# Mutating a minibinder against human C11orf68

The target was the human UPF0696 protein C11orf68.

Target sequence: EDGFTAEHLAAEAMAADMDPWLVFDARTTPATELDAWLAKYPPSQVTRYGDPGSPNSEPVGWIAVYGQGYSPNSGDVQGLQAAWEALQTSGRPITPGTLRQLAITHHVLSGKWLMHLAPGFKLDHAWAGIARAVVEGQLQVAKVSPRAKEGGRQVICVYTDDFTDRLGVLEADSAIRAAGIKCLLTYKPDVYTYLGIYRANRWHLCPTLYESRFQLGGSARGSRVLDRANNVELT

Starting binder sequence: DPEEKEELIEKLIELIRRALERARRLAEEGRVDEAKWLLIKARIIAYIYAEMTGDPELVREVMREAVEILREIAEKTGDPKAEEALKLAEEVLKSVE

Structure prediction before any mutation:
């Protein structure tokens, strides 16, 4: 009955992608301006469609921070999609290994850690910590959804360059935890997004590759990370 | 819930329309990279639709529209990226028709 929740969220994300974004770009903006920008545009107060009394008068799809070293590279997404069509008509099995190989072949390697938080101080504080980590160079790029009219949970996405680089993904997890974030994180490679593959799919693929749970008392990381595809703890 | 599914289907169709319309306007302006990205997005949305409905026809329709838009961009700009994208799109469309 409600098995389309992921598809609804995907549709909202796609709509948001086509609307204007509010961006702090460290490549062109001094780091000393970040705190004023964060105070002006807290994600719990920036409204999706520019409600009266909000800091924005126009629709905002995403609020984003680009780090000084951020170099966007989505890879060969069109070629990825073409190969996906050919694969689907070939009769060959479609497995997690198949998707990994398509991503590698077409250099569509980015992915993201996701966290979901209710609007309010917790969300705004978490976003500010992430934004500072991006500007300081511990993370490369992050975005957060604006406040919806219904007031549901908002999402922070923290991007990494290469989901096959396990060490790099784990380093991003560590940087998120160092920013004081204690909620559950899930990691999704962008290849699944570009092929429209969400939780309910006919191939029974799991787009969530890793889960990270905050853990005090571990030696180095501050988190426990599970590889969901292989059911193996990485930490 | 059939009512929720129908509402989502209508939303997906409208998002595709918005993406294709904007891509066509960008093509008219010669803005190749922006138009190409919107065509990619429209195709993603069509994939979601096809998975929900079991009907791949909308993916084919989006691919046909993308070919038309890419042809316009390639003709106006001569951009090798647009020409490569067009060739790939035509090959894929022929293989599924």
């Amino acid at each position: 009955e409600d098995g389309f929740t992921a598809e609804h969220l995907a549709a909202e994300a796609m709509a948001a992608d086509m609307d204007p974004w509010l961006v702090f770009d460290a490549r062109t903006t001094p780091a000393t301006e970040l705190d004023a920008w964060l105070a002006k545009y807290p994600p719990s107060q920036v409204t999706r469609y520019g409600d009266p009394g909000s800091p924005n008068s126009e629709p905002v799809g995403w609020i984003a921070v680009y780090g000084q070293g951020y170099s966007p590279n989505s890879g060969d997404v069109q070629g990825l999609q073409a190969a996906w069509e050919a694969l689907q008509t070939s009769g060959r099995p479609i497995t997690p290994g198949t998707l990994r190989q398509l991503a590698i072949t077409h250099h569509v390697l980015s992915g993201k850690w996701l966290m979901h938080l209710a609007p309010g101080f917790k969300l705004d504080h978490a976003w500010a910590g992430i934004a500072r980590a991006v500007v300081e160079g511990q993370l490369q790029v992050a975005k957060v959804s604006p406040r919806a009219k219904e007031g549901g949970r908002q999402v922070i996405c923290v991007y990494t360059d290469d989901f096959t680089d396990r060490l790099g993904v784990l380093e991003a997890d560590s940087a998120i935890r160092a920013a004081g974030i204690k909620c559950l994180l899930t990691y999704k490679p962008d290849v699944y997004t570009y092929l429209g593959i969400y939780r309910a799919n006919r191939w029974h693929l799991c787009p969530t590759l890793y889960e990270s749970r905050f853990q005090l008392g571990g030696s180095a990381r501050g988190s426990r990370v599970l590889d969901r595809a292989n059911n193996v703890e990485l930490t | 819930d059939p009512e929720e599914k129908e509402e989502l289907i209508e939303k997906l169709i409208e998002l595709i329309r918005r993406a294709l319309e904007r891509a066509r306007r960008l093509a008219e302006e010669g803005r190749v990279d922006e138009a190409k990205w919107l065509l990619i997005k429209a195709r993603i949305i069509a994939y979601i639709y096809a998975e929900m409905t079991g009907d791949p026809e909308l993916v084919r329709e989006v691919m046909r529209e993308a070919v038309e838009i890419l042809r316009e961009i390639a003709e106006k700009t001569g951009d090798p990226k647009a020409e490569e994208a067009l060739k790939l799109a035509e090959e894929v469309l022929k293989s599924v028709e």

Each mutation's effect was inferred from a prediction of the interface, so all structures and outcomes here were computed rather than measured.

## Binder helices 2 and 4, opposite target Q78 to E85

The first variant changed the binder's R to M at position 43, in helix 2, and V to A at position 92, in helix 4. In silico, the pair slightly raised affinity for the target.

R43 had rested against target Q81, whereas methionine only grazed Q81 and E85. Alanine at 92 kept valine's contacts with target A82 and E85 despite being smaller. Nearby, the backbone of binder I40 gained a hydrogen bond to target Q81, while that of binder A85 lost its bond to Q78. Neither mutation could be credited alone, and both entered the baseline, the best design so far.

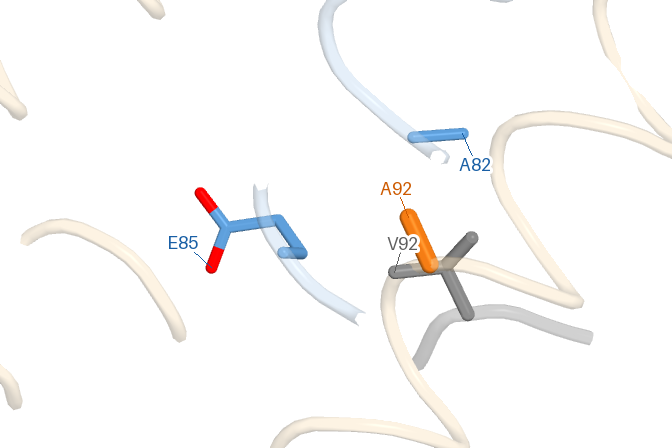
V to A at position 92 beside target A82 and E85, with the old side chain in gray, the new one in orange and target residues in blue. These views use one predicted model apiece and draw its polar contacts as dashes; some don't hold up in repeat predictions, and the text doesn't count them.

Next came M to R at position 43, together with A to R at position 85 in helix 4. The predicted call was enhanced binding.

The restored R43 lay against target Q81 and now formed a salt bridge with target E85, which neutral methionine could not do. Binder A85 had only brushed target Q78, while arginine packed against it and hydrogen-bonded to it through the binder's backbone. Either site could have supplied the gain, and both arginines were carried forward.

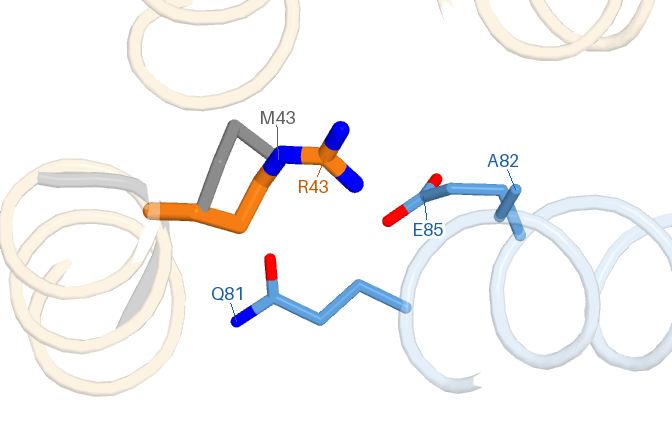
M to R at position 43, with target Q81, A82 and E85.

Within helix 4, R to A at position 85 was paired with A to L at position 92. What this variant did to modelled binding, relative to the baseline, was reduce it.

Alanine at 85 kept the backbone hydrogen bond to target Q78 but gave up arginine's packing. Leucine at 92 reached target E85 as well as A82, yet the bond between binder I40 and target Q81 disappeared. Lost packing at 85 or extra bulk at 92 may have been responsible, and touching more of the target did not compensate. The baseline stood.

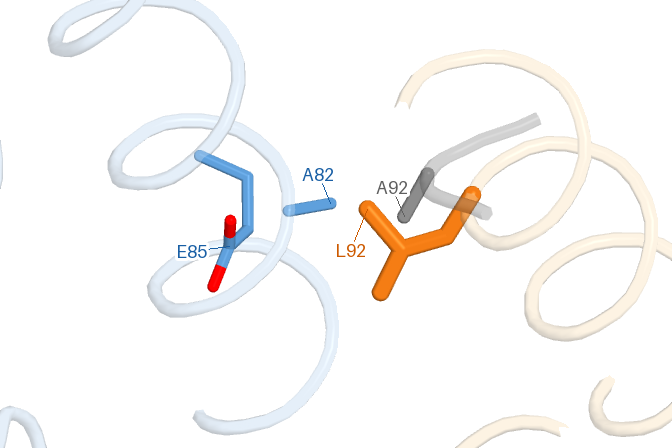
A to L at position 92, with target A82 and E85.

## Binder helix 1, near target M18

Changing A to G at position 19 left affinity about the same in silico. Alanine made only glancing contact with target M18, as did glycine, so the missing methyl group probably contributed little to the interface. Contacts shifted elsewhere: binder E4 gained a hydrogen bond to target H8, and binder K41 lost its salt bridge to target D17. Glycine, which generally makes helices less stable, was not adopted.

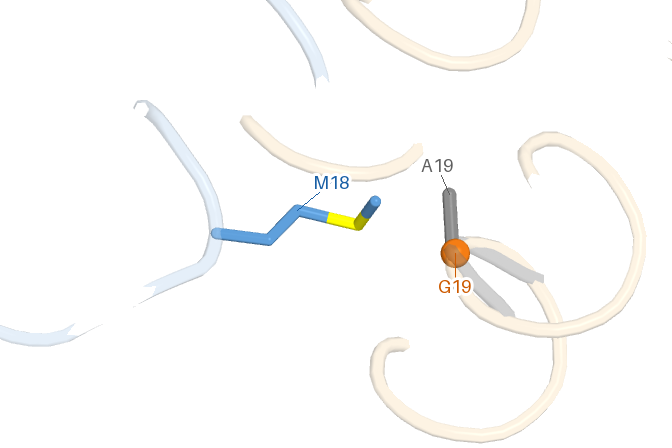
A to G at position 19, with target M18.

## Around target Q78 and E85

The next mutation was R to S at binder position 85. The prediction was for stronger binding.

Serine kept the backbone hydrogen bond to target Q78 and replaced arginine's packing with a side-chain hydrogen bond to the same residue. A glutamine amide can both donate and accept hydrogen bonds, making a short hydroxyl group a plausible match. Because this mutation came alone, the gain could be assigned to it, and S85 joined the baseline.

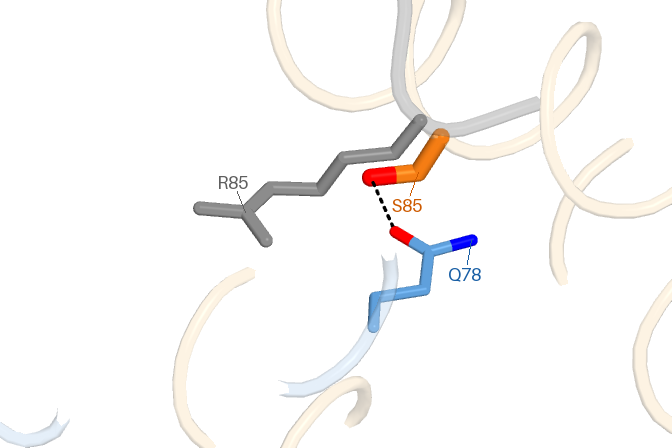
R to S at position 85, with target Q78.

In helix 3, what M to I at position 63 did to predicted binding was essentially nothing. Both side chains leaned on target E85, suggesting that this contact accepted either a flexible or a branched hydrophobic residue. Elsewhere, binder K36 gained contact with target Q78 while binder S85 lost its backbone bond to it, among other exchanges. The baseline kept methionine.

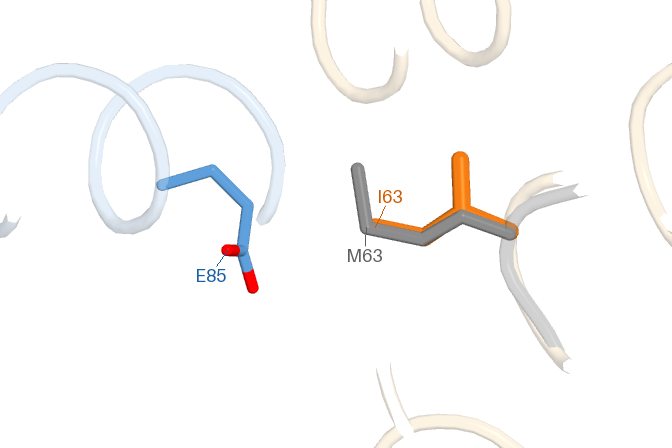
M to I at position 63, with target E85.

Another variant combined R to L at position 43 with S to A at position 85. In silico, these mutations lowered affinity for the target.

Leucine still touched target Q81 but had no charge to pair with target E85. Alanine retained the backbone bond to target Q78 but lacked serine's hydroxyl. Removing polar interactions at both sites was a likely cause, though their shares could not be separated. Neither mutation was kept.

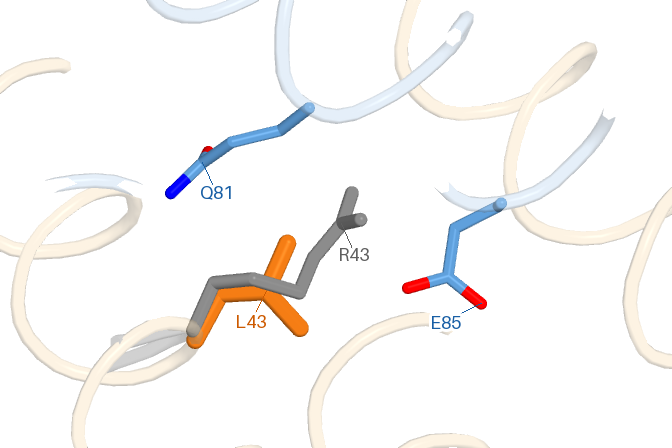
R to L at position 43, with target Q81 and E85.

S to A at position 85 was then combined with L to Q at position 70, in helix 3. The predicted call was no real change in binding.

L70 had only skimmed target Q78, and neither Q70 nor A85 held a consistent contact with the target. The hydrogen bonds from position 85 thus vanished without an evident penalty. New packing of binder K36 against target Q78 and binder W37 against target V77 may have compensated. Serine was apparently dispensable in this setting, but the baseline retained S85 and L70.

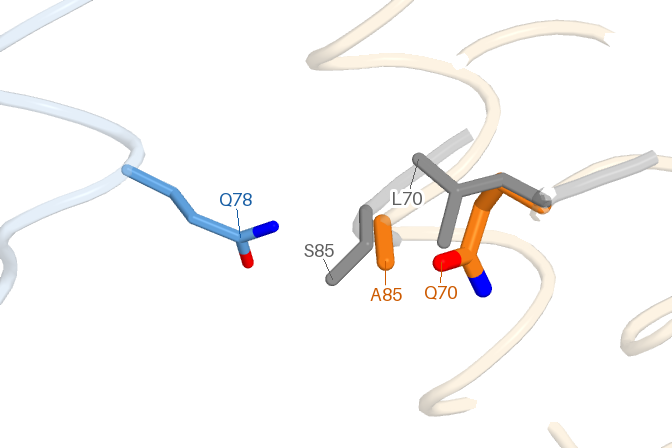
S to A at position 85 and L to Q at position 70, with target Q78.

## Binder position 43 and the surrounding helices

The following variant carried only R to K at position 43. Its effect on computed binding, relative to the baseline, was to improve it slightly.

Lysine preserved the contact with target Q81 and the salt bridge to E85, and it also packed against E85. Binder V96, near the end of the chain, gained contact with target T89. Lysine offers the same charge as arginine with a smaller tip, which may have let the surfaces settle together more closely. K43 became part of the baseline.

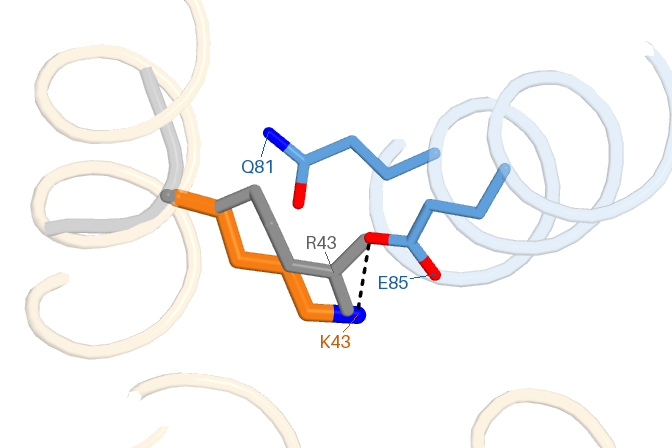
R to K at position 43, with target Q81 and E85.

K to R at position 43 was next joined by Y to F at position 49 and S to A at position 85. In silico, the combination slightly lowered affinity.

Arginine kept the salt bridge but lost lysine's packing against target E85, and alanine lost the side-chain hydrogen bond to target Q78. Binder V96 also parted from target T89. Position 49, in helix 2, had no lasting target contact with either aromatic ring, so the small decline more plausibly arose at 43 or 85. The variant was set aside.

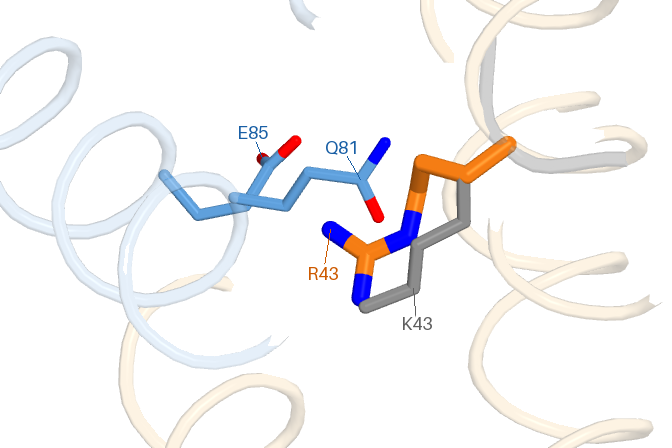
K to R at position 43, with target Q81 and E85.

A related variant used Y to L at position 49, again with K to R at position 43 and S to A at position 85. Here the prediction was reduced binding.

The same contacts with target E85, Q78 and T89 were lost, and leucine at 49 likewise did not engage the target. Binder D1 gained contacts with target D2, although this brought like charges together. That repulsion, or the loss of an aromatic ring within the binder, might explain why the drop was clearer than with phenylalanine, but the contacts did not settle it. The baseline was unchanged.

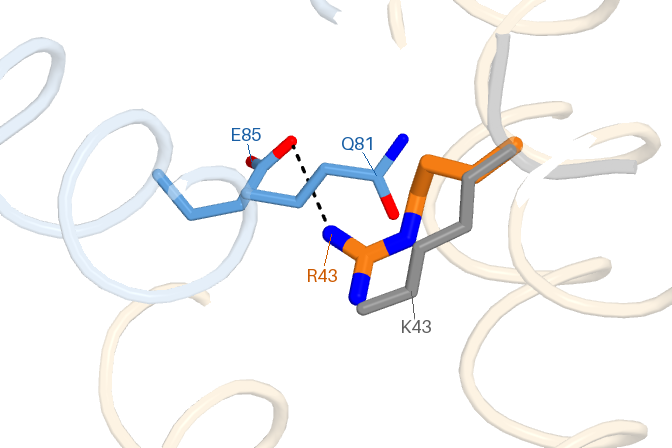
K to R at position 43, shown beside target Q81 and E85.

A to K at position 92 was tried alongside K to R at position 43 and S to A at position 85. What this variant did to predicted binding was reduce it sharply.

Lysine at 92 still touched target A82, and R43 kept a salt bridge, but binder A85 no longer held on to the target. Binder M63 and V96 both lost contact with target E85, and V96 also lost T89. A long, charged side chain facing the small, nonpolar A82 may have pushed this part of the binder away. The other variants sharing the mutations at 43 and 85 fell less, which pointed to K92, although it was never tested alone. None of these mutations was retained.

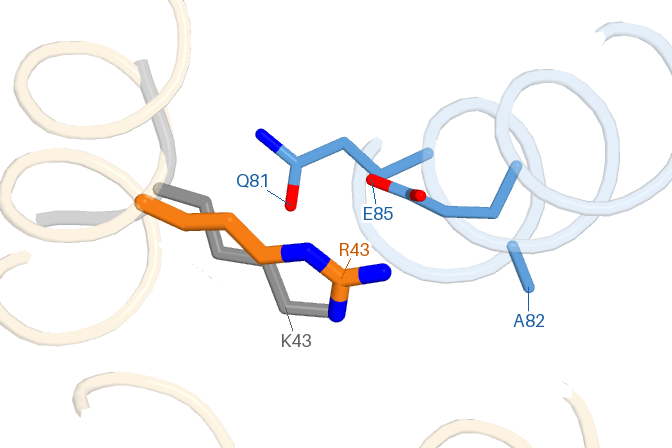
K to R at position 43, with target Q81, A82 and E85.

Another combination was L to I at position 70, K to R at position 43 and S to A at position 85. In silico, it lowered affinity for the target.

Isoleucine, like leucine, scarcely reached target Q78. Once more, lysine's packing against target E85, serine's side-chain bond to Q78 and the V96 contact with T89 were missing. Isoleucine branches close to the backbone and may have suited helix 3 less well, but the contacts showed no separate cost for it. The baseline stayed in place.

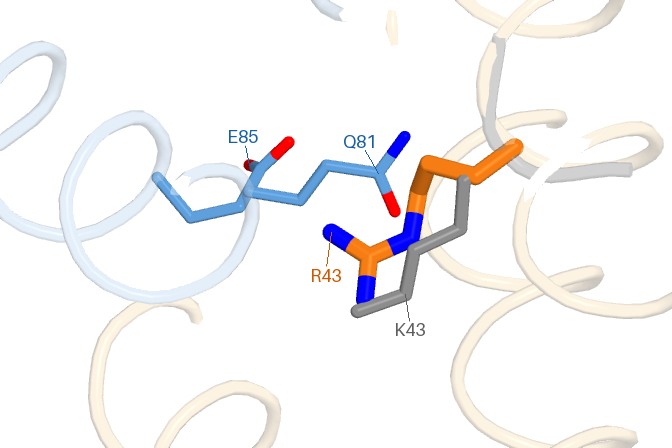
K to R at position 43, next to target Q81 and E85.

V to L at position 67, in helix 3, was also combined with K to R at position 43 and S to A at position 85. The predicted call was slightly weaker binding.

Neither valine nor leucine at 67 made a persistent target contact. The losses at target E85, Q78 and T89 recurred, and binder L88 also slipped off target A82. These seemed likelier causes than any direct interaction at position 67, and the variant was not carried forward.

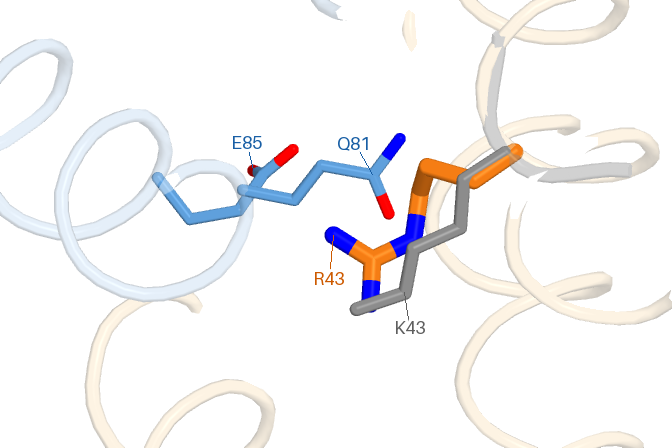
K to R at position 43, drawn with target Q81 and E85.

## The whole interface

The best design overall was the baseline established by R to K at position 43. It also differed from the start by A to S at position 85 and V to A at position 92. Its predicted binding was far better than that of the starting design, and its interface was modelled with confidence.

Final binder sequence: DPEEKEELIEKLIELIRRALERARRLAEEGRVDEAKWLLIKAKIIAYIYAEMTGDPELVREVMREAVEILREIAEKTGDPKAEESLKLAEEALKSVE

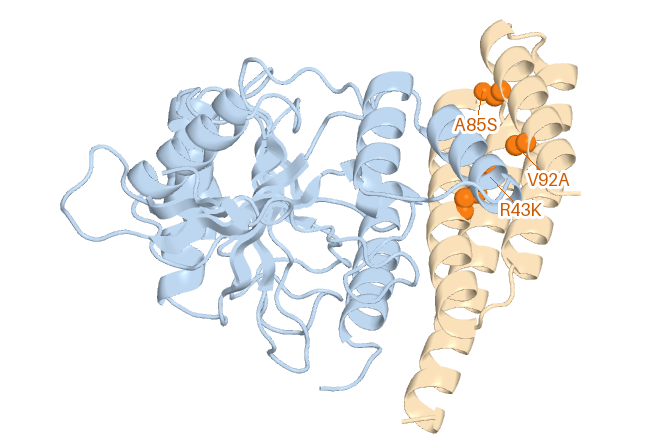
The final complex, with the target in pale blue, the binder in pale orange and the side chains that differ from the start as orange spheres.

Much of the modelled interface rested on binder positions that were never mutated, so their importance was inferred from contacts alone. Hydrophobic L8, L15, L38, I44, I45 and M52 covered a target surface that included F4, A11, M14 and M18. Binder W37 met target Y194, and binder Y47 lay against target W84 and L195 while hydrogen-bonding to E85. Binder K41 and E51 formed salt bridges with target D17 and R202, respectively.

On that foundation, the predictions favored a positive side chain at binder position 43 to pair with target E85, with lysine slightly ahead of arginine. At binder position 85 they favored serine, small and able to hydrogen-bond to target Q78, although alanine was tolerated alongside glutamine at 70. At position 92 they favored designs with a compact alanine opposite target A82.

Variants with mutations at positions 19, 49, 63, 67 or 70 offered no predicted gain. The predictions argued against removing the charge at 43 and the hydroxyl at 85 together, and against combinations that put a large side chain at 92, above all lysine.